# Swapping side chains on a nanobody against a DinB-like protein

The target is a DinB-like domain-containing protein from Anaerolineae: MATSKRAEDYIYRLAVDQRVIRRQLDGLQESDLFLQPQPRGNCANWVLGHIVQSRQDILRSLGLDVFWTEEEEAIYKFGSEPITSQDCPHLPLERLLNDMVRSEEMIVTRLQSITDDELDVLDDEETSLGKTINFQIWHEGYHTGQFEVLRQLSGVNDKVI

The starting binder is a 121-residue nanobody: QVQLVESGGGLVQAGGSLRLSCAASGFTSRITWTYWYRQAPGKEREWVAAINRSGAITRYADSVKGRFTISRDNAKNTVYLQMNSLKPEDTAVYYCNVSVKGPFYRYDYYWGQGTQVTVSA

Predicted complex (target, then binder):
């Protein structure tokens, strides 16, 4: 039972993203995840990994323990090297999907008890924790939207959303 | 570009107390959370306590609640871990870690080198 309506909204948006991600990736082969849009762009493995890495940042903003290693985060954080093939360092799909679920459980557990007063505490000199989380949730939505085009690169011709 | 120096570790008998310090330097204005972790020989590193930048929010692992207190002195850019009623299972290297807010609400983290705490029976 969430004590904050803002937190309820964050929980809802994470759940929608996760449902969309699962549908967009359903039926793809591991090799499909490394197809890149042209003239530039990141493959689906990177985009999913970046979402899970960004959830490590949500865990940090909430004062929670992160569970990716520094090496795992380095693969997917902002400014990381492109993943252009399966020969590049990466995590397998099953691992990324499992870690997405694990991060959701941890984030939701905290958000169910977080209060509006806690969300109003400054996370830096100018920005509240609530505003920080709101941006982080928007950022996930931005990347979740990329999967439709990335799915199409594999030649799959179906409607999943 | 945050440097962390832990101090205050040592050997203490069970039931005793120690106070660990984590002094931060560099770009400390963007630190959002400071954490203590510990790692015993042969075990995975585990989270112990956390405090946010204002000190308004503290969190503790169940294994240390009521015995450990995290606090901060922002004038000194230092976070403390007061450890009371120490038990042999508290023996570990204790690490300070900070979350630093970067552009676009992203976080970097920095670790200290750790300080050894040994609790003898």
């Amino acid at each position: 039972m969430a004590t904050s309506k803002r937190a309820e909204d964050y929980i809802y948006r994470l759940a929608v993203d996760q449902r969309v991600i699962r549908r967009q990736l359903d039926g793809l082969q591991e090799s499909d995840l490394f197809l890149q849009p042209q003239p530039r762009g990141n493959c689906a493995n990177w985009v999913l990994g970046h979402i899970v890495q960004s959830r490590q940042d949500i865990l940090r903003s909430l004062g929670l323990d992160v569970f990716w290693t520094e090496e795992e985060e380095a693969i997917y954080k902002f400014g990381s090297e492109p993943i252009t093939s399966q020969d590049c360092p990466h995590l397998p799909l099953e691992r990324l999907l499992n870690d997405m679920v694990r991060s959701e459980e941890m984030i939701v557990t905290r958000l169910q008890s977080i209060t509006d007063d806690e969300l109003d505490v400054l996370d830096d000199e100018e920005t509240s924790l609530g505003k920080t989380i709101n941006f982080q949730i928007w950022h996930e939505g931005y990347h979740t939207g990329q999967f439709e085009v990335l799915r199409q690169l594999s030649g799959v011709n179906d409607k999943v959303i | 570009q945050v440097q962390l120096v832990e101090s205050g570790g040592g050997l203490v008998q069970a039931g005793g107390s120690l106070r660990l310090s984590c002094a931060a330097s560099g770009f400390t204005s963007r630190i959002t959370w400071t954490y203590w972790y510990r790692q015993a020989p042969g075990k995975e590193r585990e989270w112990v306590a956390a405090i946010n930048r204002s000190g308004a929010i503290t969190r503790y692992a169940d294994s240390v609640k009521g015995r450990f207190t995290i606090s901060r002195d922002n004038a000194k850019n230092t976070v403390y871990l007061q450890m009371n009623s120490l038990k042999p299972e508290d023996t570990a290297v204790y690490y300070c870690n900070v979350s630093v807010k970067g552009p676009f609400y992203r976080y970097d983290y920095y670790w200290g080198q750790g300080t050894q705490v040994t609790v003898s029976a």

The site on the target includes a helical stretch carrying Asp57, Arg60 and Ser61, the loop that follows it, an acidic loop with Asp123, Asp124 and Glu125, and a helix bearing Thr132 and Phe135. The nanobody meets it with all three CDR loops and part of its framework.

Every structure and effect on binding here is computed rather than measured. Numbering runs sequentially along each chain, not by an antibody scheme, and swapped residues always belong to the binder.

1. Does the mutant with Thr32 to Tyr, Ser54 to Ala and Tyr107 to Phe retain less affinity than the starting design? Result: yes, it is predicted to retain less. In CDR3, Phe107 still lies against the target's Asp57, Arg60 and Ser61, but hydrogen bonds to Asp57 and Asp123 disappear. The bulkier Tyr32 in CDR1 reaches target Ser61, Ala54 makes no lasting contact, and a salt bridge to target Asp124 passes from binder Lys101 to Arg53. No single swap can be blamed, and the starting design stays.

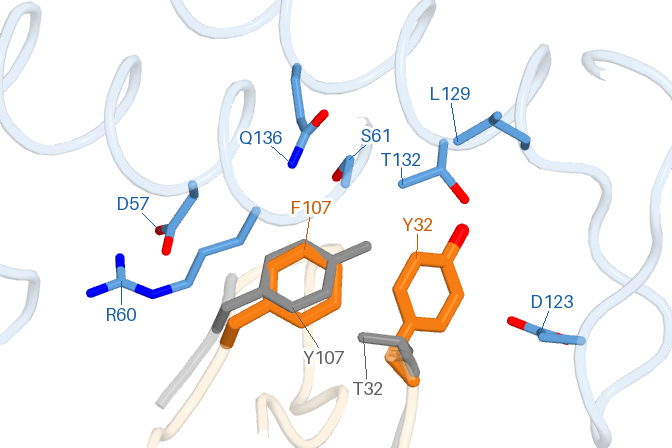
Tyr107 to Phe and Thr32 to Tyr near target Asp57, Ser61 and Asp123, with old side chains gray, new ones orange and target residues blue. Here and below, any dashes link polar atoms that lie close in one sampled model; some don't hold up in repeat predictions, and the text doesn't count them.

2. Does Arg106 to Glu make this a better or a worse binder? Result: a better one, by prediction. This CDR3 arginine hydrogen-bonds to the target's His50 and His139 and rests on Phe78, whereas glutamate only grazes Asp57. Losing contacts does not explain a gain, but the swap is carried forward.

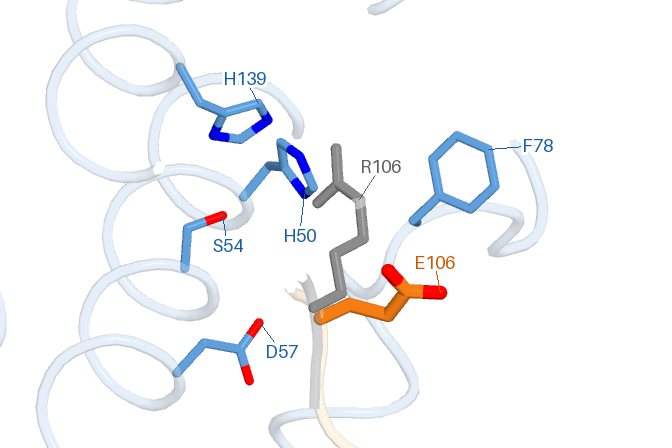
Arg106 to Glu beside target His50, Asp57, Phe78 and His139.

3. True or false: Asn97 to Leu, Lys101 to Asp and Tyr105 to Asp weaken the best design so far. Result: true, predicted binding is far weaker. The mutant cannot be placed reliably, so only the old CDR3 contacts offer clues. Asn97 hydrogen-bonds to target Arg60, Lys101 forms salt bridges with target Asp123 and Asp124, and Tyr105 covers target Thr127, Thr132 and Phe135. An aspartate at 101 would plausibly repel the acidic loop, though any of the swaps may contribute.

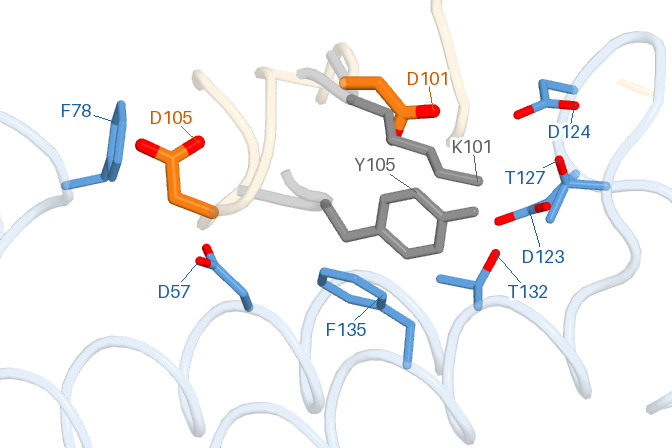
Tyr105 to Asp and Lys101 to Asp, laid onto the earlier pose, near target Asp123, Asp124 and Phe135.

4. Would a mutant with Tyr35 to Asp, Tyr105 to Phe and Tyr109 to Phe outcompete the best design so far? Result: no, it is expected to lose heavily. Both phenylalanines preserve the tyrosines' packing. In CDR1, however, Asp35 gives up a hydrogen bond to the target's Arg60 backbone and contact with Gly63, and binder Trp33 and Tyr37 lose hydrogen bonds too. That casts suspicion on the short, charged aspartate without isolating it.

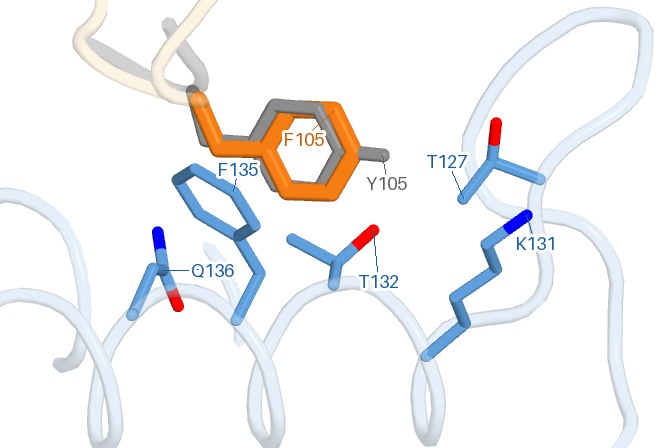
Tyr105 to Phe beside target Thr127, Thr132, Phe135 and Gln136.

5. Say we put Arg53 to Leu, Ser54 to Ala and Arg59 to Pro into CDR2. Gain, loss or no real change? Result: a large predicted loss. Leu53 keeps contact with target Asp124 but leaves Asp123, Pro59 leaves target Leu64, and Ala54 remains peripheral. Removing a positive charge beside the acidic loop may hurt, as may proline's constraint on the backbone.

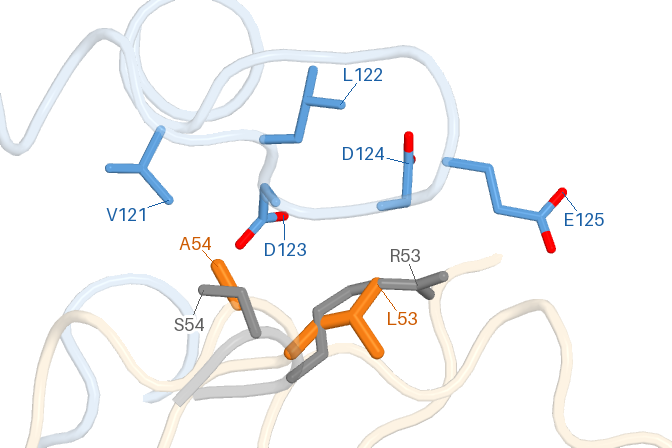
Arg53 to Leu and Ser54 to Ala along the target loop from Val121 to Glu125.

6. Does the mutant with Ile57 to Ser, Tyr105 to Phe and Tyr109 to Phe retain less affinity than the best design so far? Result: yes, far less is predicted. No dependable arrangement emerges. In CDR2, Ile57 leans on target Glu118, which a small serine may not reach. The same phenylalanine pair appears in mutant 4, though, so the missing hydroxyls could also matter.

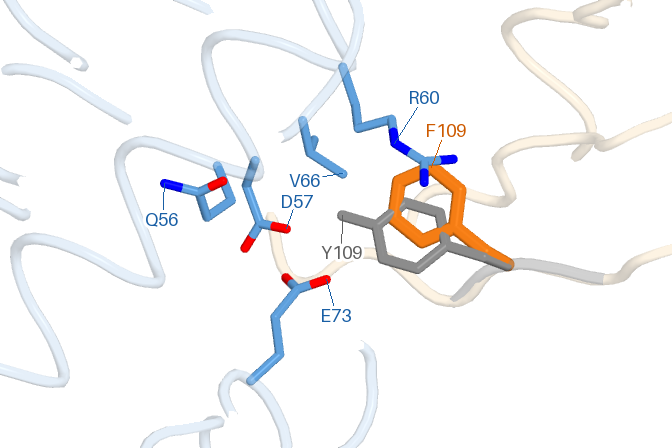
Tyr109 to Phe, laid onto the earlier pose, near target Arg60 and Glu73.

7. Do Tyr35 to Phe, Tyr105 to Lys and Tyr107 to Ile make a better or a worse binder? Result: a far worse one, as modelled. The new contacts are uncertain because the mutant finds no convincing position. The swaps remove the hydroxyl that bonds to the target's Arg60 backbone, the ring against Phe135, and the ring over Asp57, Arg60 and Ser61. Any of these could be costly.

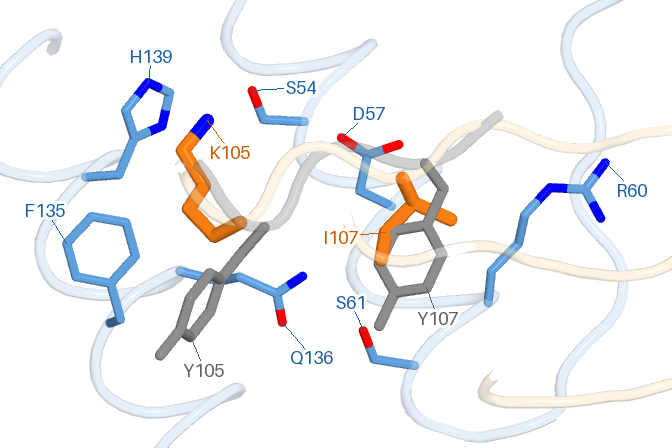
Tyr107 to Ile and Tyr105 to Lys near target Asp57, Arg60, Ser61 and Phe135.

8. True or false: Tyr35 to His weakens the binder. Result: false, computed binding barely shifts. Histidine stays against target Gly63 but drops the bond to the Arg60 backbone, while binder Tyr107 gains one to target Ser61. The lost bond therefore seems dispensable here, at least with a ring in place. Tyr35 is retained.

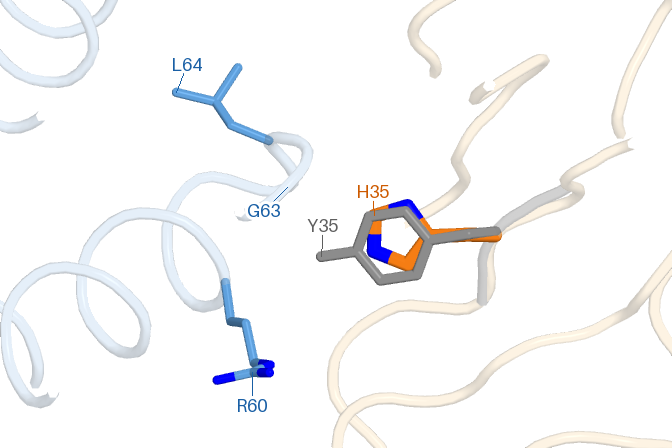
Tyr35 to His beside target Arg60, Gly63 and Leu64.

9. Would the Asp108 to Asn mutant outcompete the best design so far? Result: plausibly not, as they are predicted to be evenly matched. Neutralizing this CDR3 residue reduces a salt bridge with target Lys77 to a glancing contact, suggesting that the charge pair adds little. Asp108 stays.

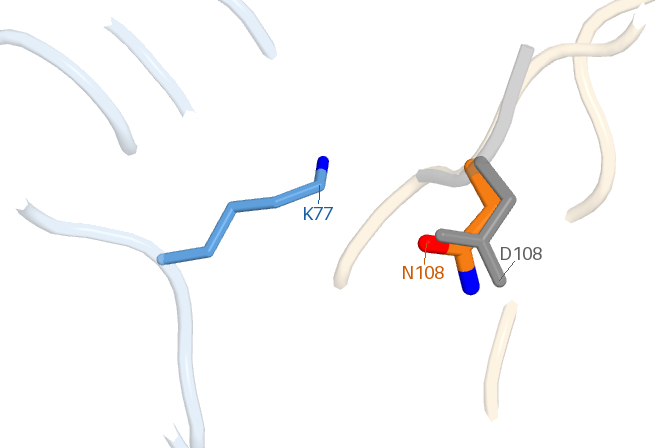
Asp108 to Asn beside target Lys77.

10. Say we introduce Asn52 to Leu, Phe104 to Gly and Tyr107 to Phe. Gain, loss or no real change? Result: a predicted gain. In CDR2, Asn52 only brushes target Val121, whereas the hydrophobic leucine settles against both Val121 and Asp123. Binder Ala56 also meets that valine. Gly104 gives up target Phe78, and Phe107 keeps the tyrosine's packing and its backbone hydrogen bond to target Asp57. All three swaps are carried forward.

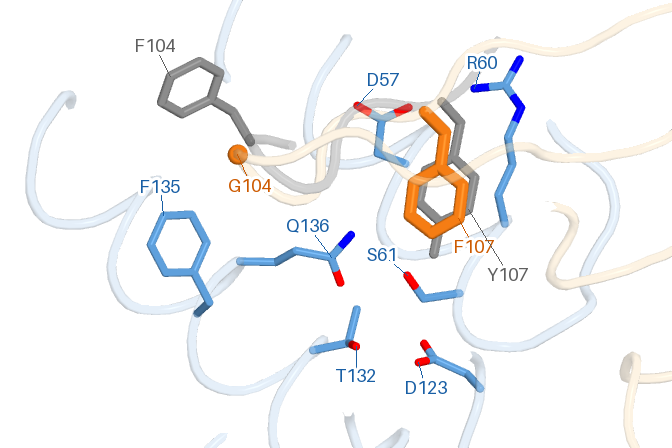
Tyr107 to Phe and Phe104 to Gly near target Asp57, Arg60, Ser61 and Phe135.

11. Does the Tyr105 to Asp mutant retain less affinity than the best design so far? Result: yes, its predicted affinity is lower. Aspartate still touches target Phe135 but loses Thr132, and binder Phe107 loses its backbone bond to target Asp57. This lone swap suggests that the patch suits a broad ring better than a small acid.

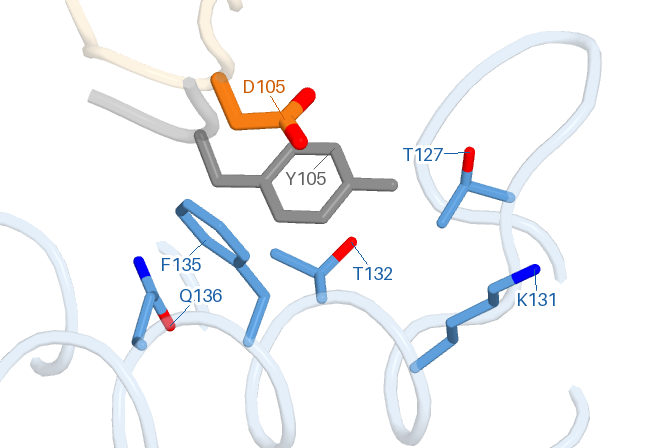
Tyr105 to Asp beside target Thr132 and Phe135.

12. Does Gly104 to Phe make a better or a worse binder? Result: neither, it is predicted to stay comparable. Glycine scarcely reaches target Phe135, and the restored ring regains Phe78 to no clear benefit. The gain in mutant 10 therefore probably comes from position 52, position 107 or both. Gly104 stays.

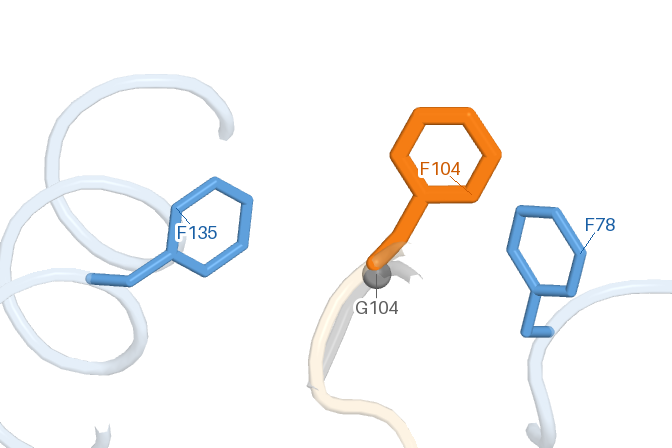
Gly104 to Phe near target Phe78 and Phe135.

13. True or false: Ile31 to Thr and Ser99 to Val weaken the binder. Result: false, it is predicted to bind more strongly. In CDR3, Val99 presses against target Arg60, which serine hardly touches. Thr31 makes only faint contact, but its CDR1 neighbors Ser29 and Thr32 gain hydrogen bonds to the backbone of target Glu125 and Asp123, respectively. Either effect could outweigh the contacts shed elsewhere, including the bridge to target Lys77. Both swaps are kept.

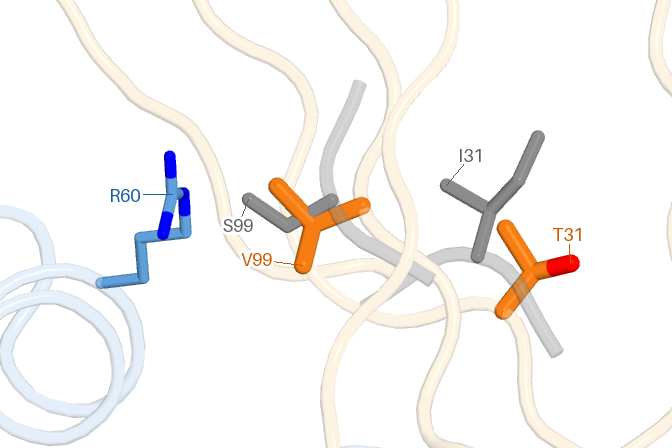
Ile31 to Thr and Ser99 to Val, with target Arg60.

14. Would a mutant with Thr32 to Lys, Tyr35 to Gln and Tyr105 to Met outcompete the best design so far? Result: no, it is expected to fall far behind. Its placement is too uncertain to read. The swaps replace the threonine bonded to the target's Asp123 backbone, the tyrosine bonded to its Arg60 and Leu64 backbone, and the ring on its Thr132 and Phe135, so several anchors may fail together.

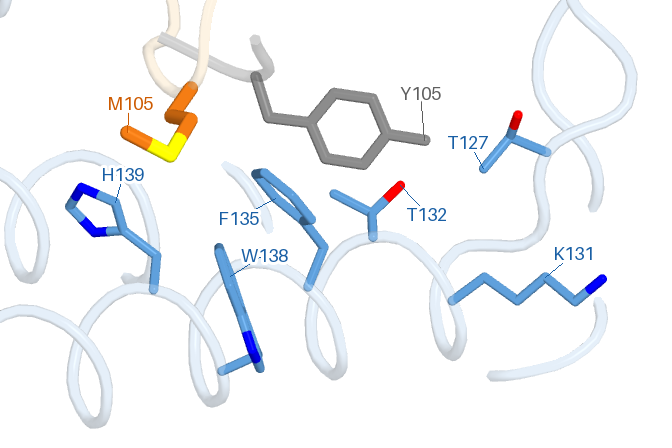
Tyr105 to Met near target Thr132, Phe135 and Trp138.

15. Say we revert Leu52 to Asn and Phe107 to Tyr. Gain, loss or no real change? Result: a large computed loss. Asn52 lacks leucine's packing against target Asp123. Tyr107 hydrogen-bonds to target Ser61 and Asp123, but sacrifices its backbone bond to Asp57 and its packing over Arg60 and Ser61. Binder Ser29, Thr32 and Arg53 also lose polar links to the acidic loop. Leu52 and Phe107 appear valuable as a pair, though their shares remain unresolved.

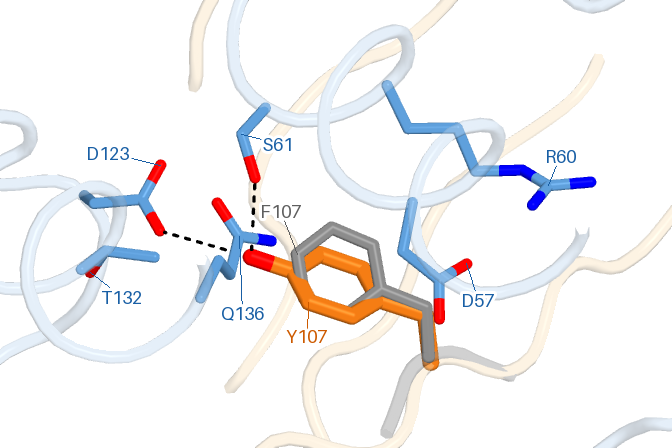
Phe107 to Tyr near target Asp57, Arg60, Ser61 and Asp123.

16. Does the mutant with Arg59 to Asp, Tyr105 to Phe and Tyr109 to Glu retain less affinity than the best design so far? Result: yes, much less by prediction. No trustworthy complex is obtained, even though Asp59 removes a like-charge pairing with target Arg110. Tyr109 rests on target Arg60 and Glu70 and hydrogen-bonds to Glu73, so a glutamate there may be repelled. The other swaps could share the blame.

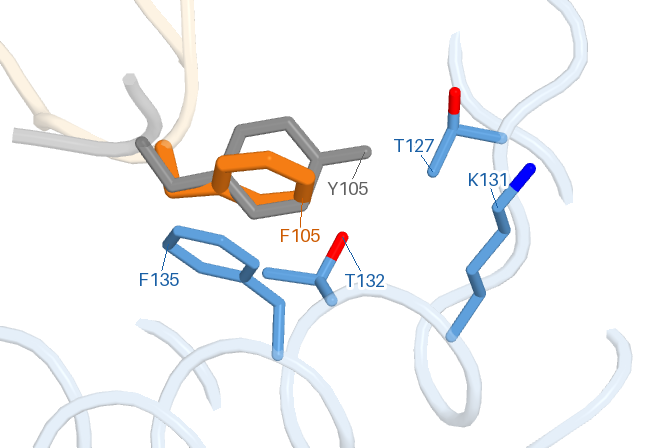
Tyr105 to Phe beside target Thr127, Lys131, Thr132 and Phe135.

The best design overall is mutant 13, predicted to bind far better than the start. It carries Ile31 to Thr, Asn52 to Leu, Ser99 to Val, Phe104 to Gly, Arg106 to Glu and Tyr107 to Phe.

Its sequence is: QVQLVESGGGLVQAGGSLRLSCAASGFTSRTTWTYWYRQAPGKEREWVAAILRSGAITRYADSVKGRFTISRDNAKNTVYLQMNSLKPEDTAVYYCNVVVKGPGYEFDYYWGQGTQVTVSA

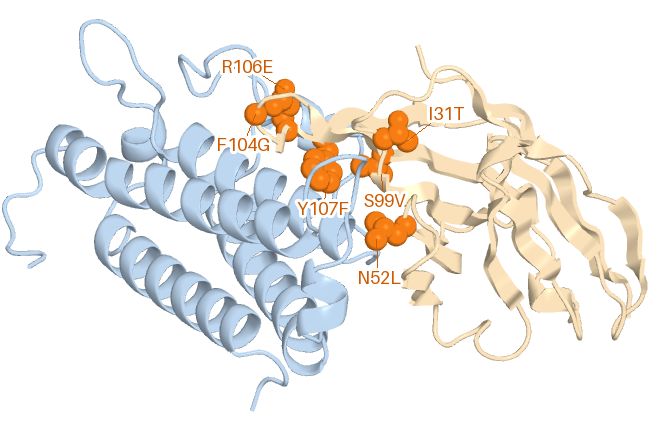
The final complex, with the target pale blue, the binder pale orange and side chains that differ from the start as orange spheres.

## What this target wants from a binder

Around the target's Arg60 and Ser61, the predictions favor rings and nonpolar packing from binder Trp33, Tyr35, Val99, Phe107 and Tyr109, with histidine tolerated at 35. Against target Thr132 and Phe135, they favor tyrosine at 105. Every mutant replacing it fares worse, although only aspartate is tested alone.

At the acidic loop, the favored binder combines positive charges at Lys101 and Arg53, hydrogen bonds to the target backbone from Ser29 and Thr32, and packing from Leu52, best kept together with Phe107. Glutamate is preferred to arginine at binder position 106, while the ring at 104 and the charge at 108 look optional.

The predictions argue against an aspartate at 105. More tentatively, since these swaps come in groups, they discourage acids at 35, 101 and 109, a serine at 57 and a proline at 59.